# Reading a minibinder's interface with a hydrogenase maturation protease

The surface covered by this binder is a stretch of helices and neighboring loops, where nonpolar side chains mingle with charged ones. It belongs to the target, a hydrogenase maturation protease from a Desulfurococcaceae archaeon. The binder is an 85-residue miniprotein that meets it with two helices.

Target sequence: MRRDNMYVSIPCDLFKGNSLILGVGSPLRSDDRAGLVLCDSLNQSGVHCVKCEYGLENCIDVILEKKPEKLIVIDTAFFNRGQPGDIILLDDTRALANTLLLTTHNIPPRLLINTIRELTPLREVYIIGIYPANLDIGVDISSQVSRAINTLVEDIVKCFKNI

Starting binder sequence: NNGMTPDEKRKDKLRRQIAVYKLNVILNKQFLESHGKQIKRDMKTSKGKLKLALIKEAIKVHKDRGRRTAGYQRQYDEKIRQLKQ

Predicted starting complex, target first:
């Protein structure tokens, strides 16, 4: 299999319109903190991101309140032929039906997501997955995942500086 | 939408909101159960500052998810009341 980093350049069109970035993670599970750390870095750079500790279900209130048309969910994930620090983007998919990637935090059941779509303008759900090196109890993030976080933050921030 | 009257549209929206809040209550209760089991496992192998962090996080998670569940339950009860009007 190809040994290039599985990093798809993040298209800035992803963030156009009514989009909401959600960072999912576990505060005490090493690389599983990635979504939370990335979200903090985005907020520090002026890009709005909401943290969803332990799962997307912790952000349902925000989705119902802000009524985004697009959700961009950032979590750690295992995917075929990935290695630590690789990044995958699955665009315009029904997140619960995806067989290409296994996120480390549960995505809410398809019934819940579909019901939210019927109550809100939500149309698209994207997942950005970061392949973890270490999910043991702890607060340290591996160098591979730290580099992936920095790359994602830089790319996303550039999209918003383009006014 | 499907030729529904305004009242039928209102009730349909309420039923969908009820479903969202009910599913959220279920998801939060399931999370607390599974997280509690994970904490028990982690406590067996953790020492020192890491064990203290686990205890503090477990207390925080229990309080935060409990408050969230109670909030969703209140919304569910209110939407049920509105549906019966």
């Amino acid at each position: 299999m190809r040994r290039d980093n599985m990093y798809v350049s993040i298209p800035c069109d992803l963030f156009k319109g009514n989009s909401l970035i959600l960072g999912v993670g576990s505060p005490l599970r090493s690389d599983d903190r990635a979504g939370l750390v990335l979200c903090d870095s985005l907020n520090q750079s002026g890009v709005h991101c909401v943290k969803c500790e332990y799962g997307l279900e912790n952000c349902i209130d925000v989705i119902l309140e802000k009524k985004p048309e697009k959700l961009i969910v950032i979590d750690t994930a295992f995917f075929n032929r990935g290695q630590p620090g690789d990044i995958i983007l699955l665009d315009d998919t029904r997140a619960l039906a995806n067989t290409l990637l296994l996120t480390t935090h549960n995505i809410p059941p398809r019934l819940l997501i579909n019901t939210i779509r019927e109550l809100t303008p939500l149309r698209e759900v994207y997942i950005i997955g970061i392949y973890p090196a270490n999910l043991d109890i702890g607060v340290d993030i591996s160098s591979q995942v730290s580099r992936a976080i920095n790359t994602l933050v830089e790319d996303i921030v550039k999209c918003f500086k383009n006014i | 939408n499907n030729g529904m009257t305004p009242d039928e549209k209102r009730k349909d929206k309420l039923r969908r909101q009820i479903a969202v809040y009910k599913l959220n209550v279920i998801l939060n209760k399931q999370f607390l159960e599974s997280h509690g089991k994970q904490i028990k496992r982690d406590m067996k192998t953790s020492k020192g500052k890491l064990k203290l962090a686990l205890i503090k996080e477990a207390i925080k998670v229990h309080k935060d998810r409990g408050r969230r569940t109670a909030g969703y339950q209140r919304q569910y009860d209110e939407k049920i009341r509105q549906l019966k009007q």

All structures and binding outcomes here come from computation, and none has been measured. Each design makes replacements in the template, the best binder so far, and is compared with it.

## Design 1

What does N24E, in the binder's first helix, do to binding?

Predicted affinity falls. N24 packs against target I60, whereas the variant cannot be placed with confidence. A negative charge may be unwelcome beside that nonpolar residue and the nearby acidic target E57. The template stays.

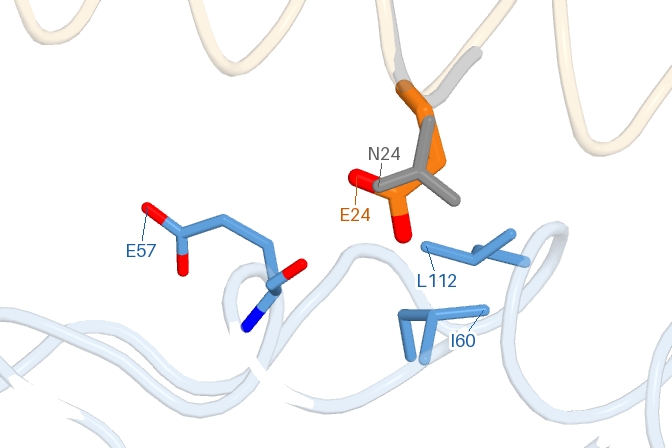
N24E is shown near target E57, I60 and L112, with the old side chain gray, the new one orange and target residues blue. Here and below, any dashes link polar atoms that lie close in one sampled model; the description keeps to bonds found in a majority of the models.

## Design 2

How does the binder fare with N24Q, L27M and L50R?

Predicted affinity falls sharply. The original residues rest on target I60, P109 and I137, respectively, and no reliable arrangement emerges for the new ones. Arginine could be a poor partner for I137, but the three effects cannot be separated.

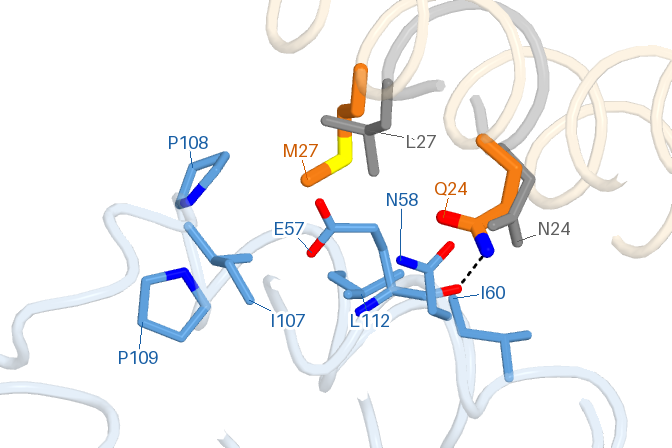
L27M and N24Q appear with target E57, N58, I60 and the segment I107–P109.

## Design 3

What follows from combining R16E, Y21W and A53T?

The set is predicted to diminish binding greatly, leaving the binder's placement uncertain. In the template, R16 forms a salt bridge with target E118 and packs on L119, Y21 grazes target L64, and A53 meets target L28. Turning an attraction to E118 into repulsion is one plausible cause.

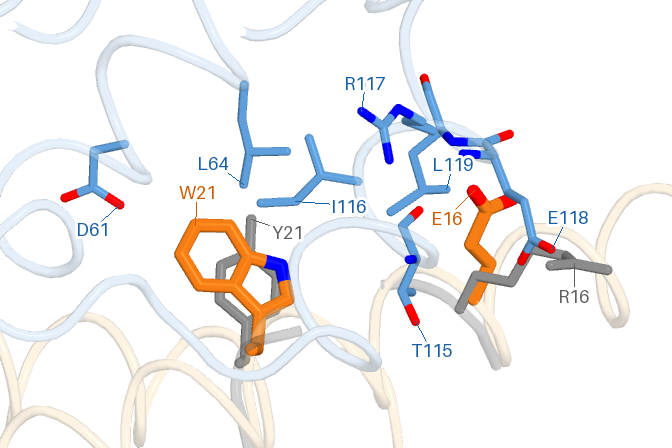
R16E and Y21W are laid onto the earlier pose, near target D61, L64, E118 and L119.

## Design 4

What happens with L27P in the first helix?

Predicted affinity drops steeply, and the modelled complex is unreliable. L27 packs against target P109. Proline has less reach and lacks the backbone NH needed for helical hydrogen bonding, so it probably disturbs both the contact and the helix.

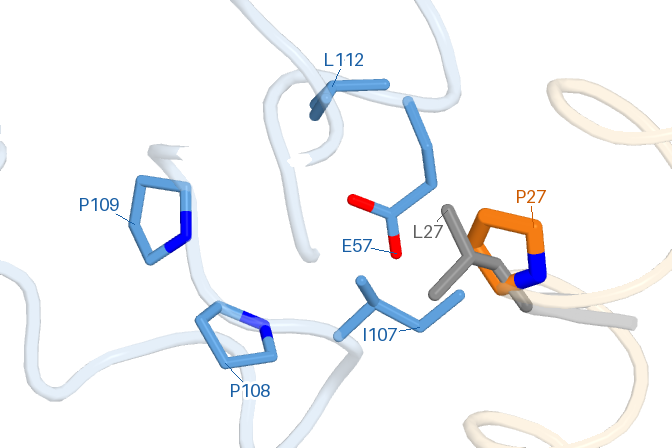
L27P is shown with target E57, I107, P108, P109 and L112.

## Design 5

How does L50T, in the second helix, affect binding?

It is predicted to diminish binding substantially. L50 lies against I137 in a target loop, while threonine yields no dependable binding position. The shorter, more polar side chain likely covers that isoleucine less well.

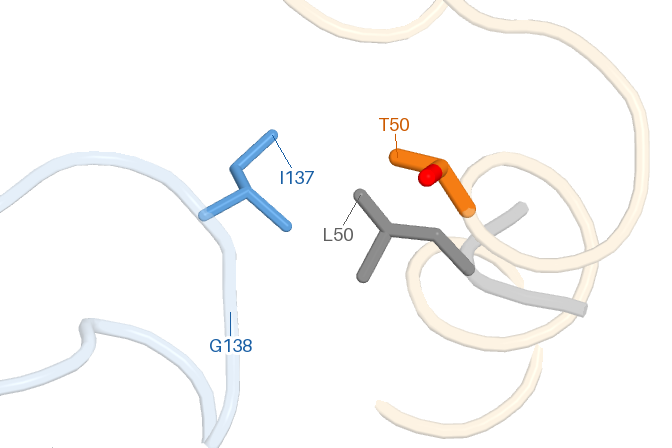
L50T appears beside target I137 and G138.

## Design 6

Where do A19G, Q38M and A53F leave the binder?

Its predicted affinity falls far below the template's, and its position becomes unclear. Originally A19 has no consistent partner, Q38 brushes target R29, and A53 packs on target L28. Glycine might loosen the helix, or phenylalanine might crowd L28, but neither is tested alone.

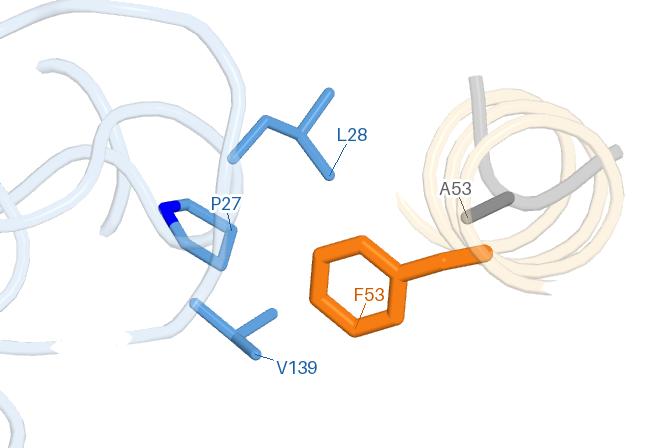
A53F is shown among target P27, L28 and V139.

## Design 7

What is the effect of D42I, L50T and R68F together?

Predicted affinity again falls heavily, with no trustworthy complex. D42 pairs with target R29 and touches I137, while R68 hydrogen-bonds to target N58 and pairs with D61. Nonpolar replacements cannot make those polar bonds. However, L50T causes a large drop by itself, so the cost of the other two is unknown.

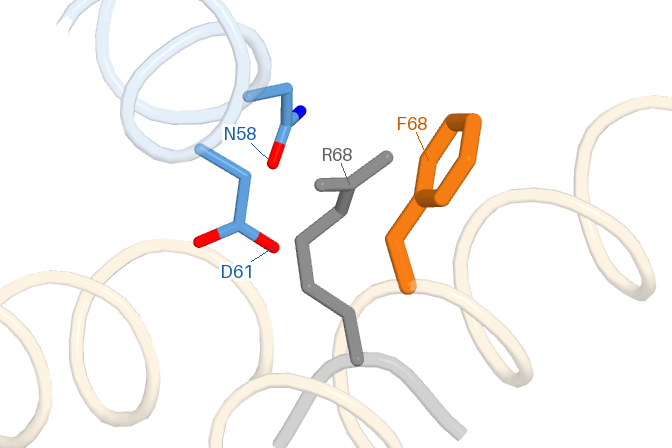
R68F appears with target N58 and D61.

## Design 8

What comes of F31Y in the first helix?

This replacement is predicted to diminish binding severely. F31 packs against target Y54, and the variant has no well-defined placement. Tyrosine adds only a hydroxyl, which may lack room or a hydrogen-bond partner here, though the contacts do not settle the matter.

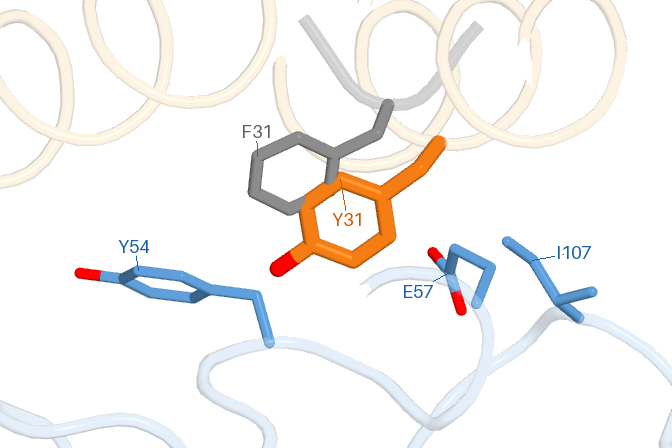
F31Y is shown near target Y54, E57 and I107.

## Design 9

How do Y21K, E57W and R68H compare with the template?

Predicted affinity is much lower, and the docking is doubtful. Binder E57 packs on target P27, L28 and Y54 and hydrogen-bonds to that tyrosine, although it also sits near the like charge of target E53. Tryptophan removes that repulsion but may be too bulky. The other replacements alter a glancing contact with target L64 and the polar links to N58 and D61, so the cause stays open.

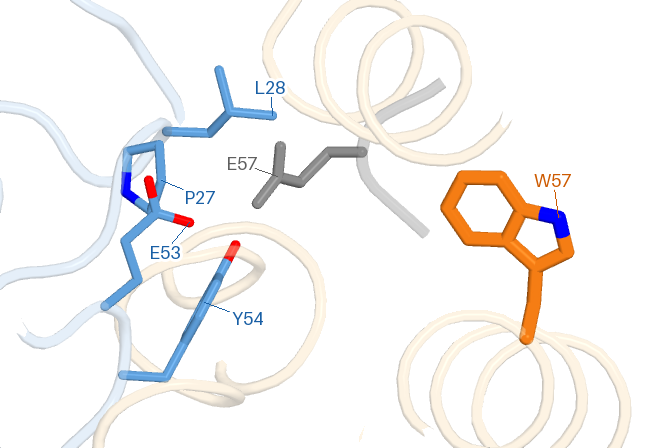
E57W is laid onto the earlier pose beside target P27, L28, E53 and Y54.

## Design 10

What results from Y21E, D42N and R68L?

Together they are predicted to diminish binding markedly, and no convincing complex forms. D42N and R68L remove the charges that pair with target R29 and D61, while Y21E puts an acid near target L64. Any of these could contribute. The starting binder remains the template.

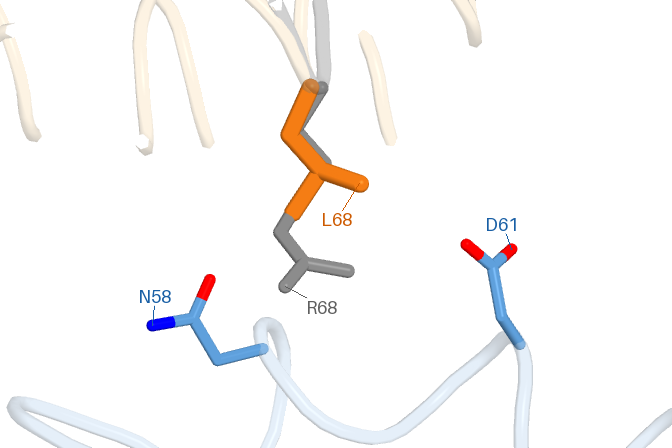
R68L is laid onto the earlier pose next to target N58 and D61.

## Design 11

What does A19V do in the first helix?

It is predicted to boost binding. Alanine makes no lasting contact, whereas valine packs on target L111 and T115, and binder R16 now touches T115 too. The extra reach apparently engages unused helical surface. This design becomes the template.

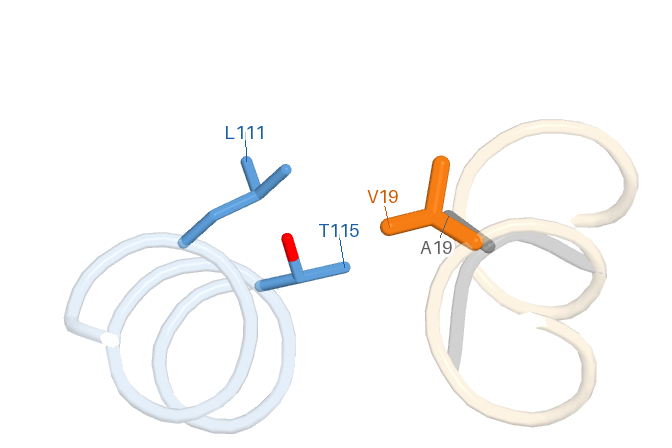
A19V appears with target L111 and T115.

## Design 12

How does the new template respond to V19K, N24H and G48S?

Predicted affinity rises. K19 trades valine's packing for a salt bridge with target E118. H24 keeps the contact with target I60 and adds a hydrogen bond to D61, which suggests that a donor of suitable shape fits this spot. S48, in a binder loop, stays out of steady contact, as glycine did.

The binder also shifts. Its R16 leaves target T115 and E118 and hydrogen-bonds to the backbone of L119, while its V20 gains target L64 and its L23 gains I60. No single replacement can take the credit, and all three enter the template.

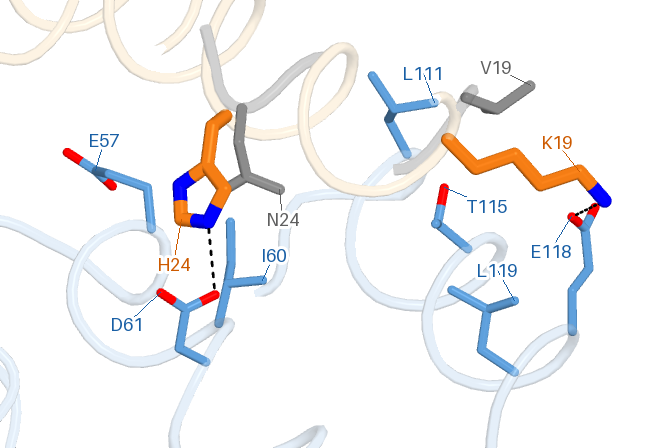
N24H and V19K are shown with target residues including I60, D61, L111, T115 and E118.

## Design 13

What happens when L54Y, A58M and R68Q are made in the second helix?

Predicted affinity holds about level. Binder Y54 keeps leucine's contacts with target I137, G138 and V139 and adds L28. M58 packs on target L28, R29 and I137, where alanine only skimmed L28. Q68 loses the hydrogen bond to target N58, but binder R65 picks one up. Gains and losses may cancel, and the template is kept.

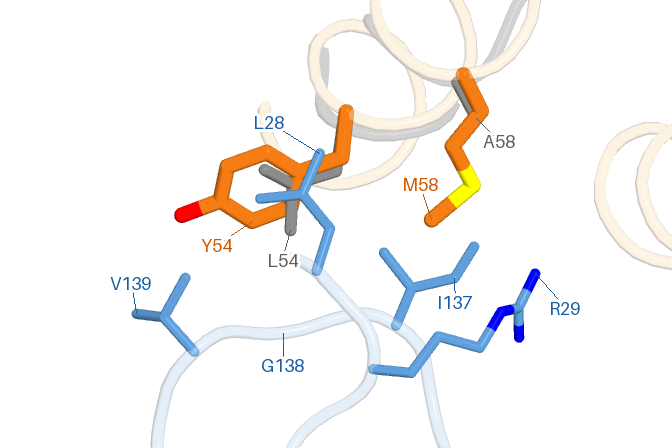
L54Y and A58M appear with target L28, R29, I137, G138 and V139.

## Design 14

What does L27M do on its own?

Predicted binding is essentially unchanged, so the template stands. Methionine keeps leucine's contacts with target E57 and L112 but loses P109. A flexible nonpolar chain of similar size seems adequate here. That hints that L27M was not the main problem in design 2, although the template has since changed.

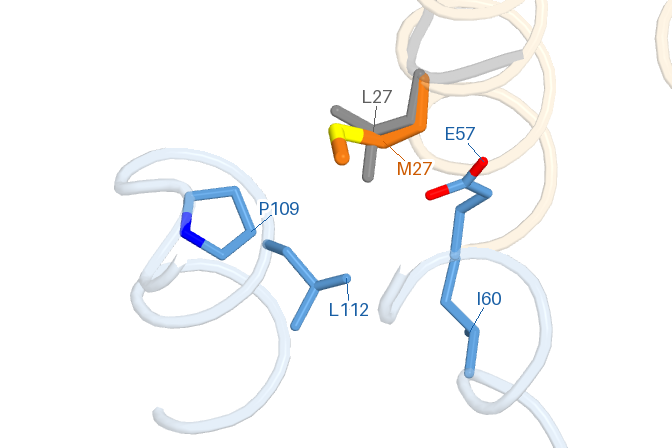
L27M is shown with target E57, I60, P109 and L112.

## Design 15

How does L23M, in the first helix, fare?

It leaves predicted affinity much the same and is not carried forward. Methionine retains target I60, L112 and T115 but gives up L111, which binder L27 now touches. Binder R16 loses its hydrogen bond to the target L119 backbone. The nonpolar patch apparently accommodates either side chain.

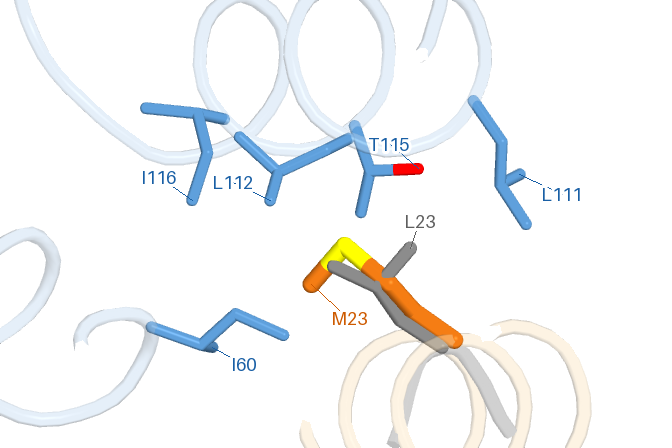
L23M appears among target I60, L111, L112, T115 and I116.

## The best design and what the target favors

Design 12 is the best overall, differing from the start by A19K, N24H and G48S. Its modelled interface is confident, and its predicted affinity is far higher than the starting binder's.

Final binder sequence: NNGMTPDEKRKDKLRRQIKVYKLHVILNKQFLESHGKQIKRDMKTSKSKLKLALIKEAIKVHKDRGRRTAGYQRQYDEKIRQLKQ

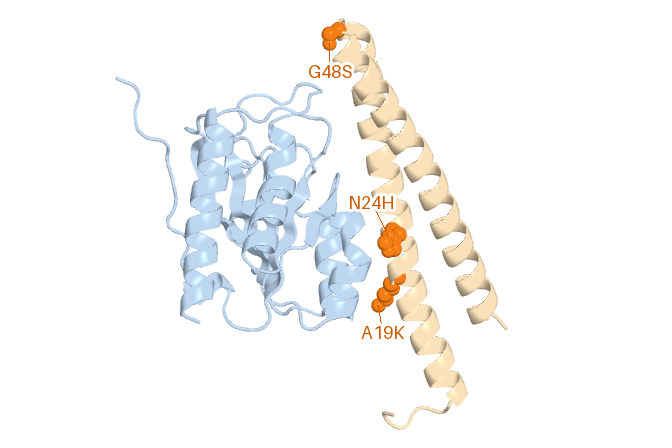
The final complex shows the target in pale blue, the binder in pale orange and the side chains changed from the start as orange spheres.

The predictions favor a nonpolar face on the binder's first helix, with V20, L23, I26 and L27 covering target I60, L64, P109, L111, L112 and T115. Methionine is tolerated at 23 or 27. Binder F31 and V61 pack on target Y54, while K51, L54 and I55 cover target I137.

Around this packing, the favored design supplies complementary polar groups. Binder K19 pairs with target E118, D42 with R29, and R65 with E57. Binder H24, R68 and R16 hydrogen-bond to target D61, N58 and the L119 backbone, respectively. Valine also improves on alanine at 19, suggesting that this position benefits from a side chain able to reach the target.

The clearest things to avoid, each predicted to diminish binding when made alone in the starting binder, are glutamate at 24, proline at 27, tyrosine at 31 and threonine at 50. Reversing the charge at 16, removing it at 42, or adding bulk at 53 or 57 is suspect, but is tested only in combinations. Extra contacts alone do not guarantee a higher predicted affinity.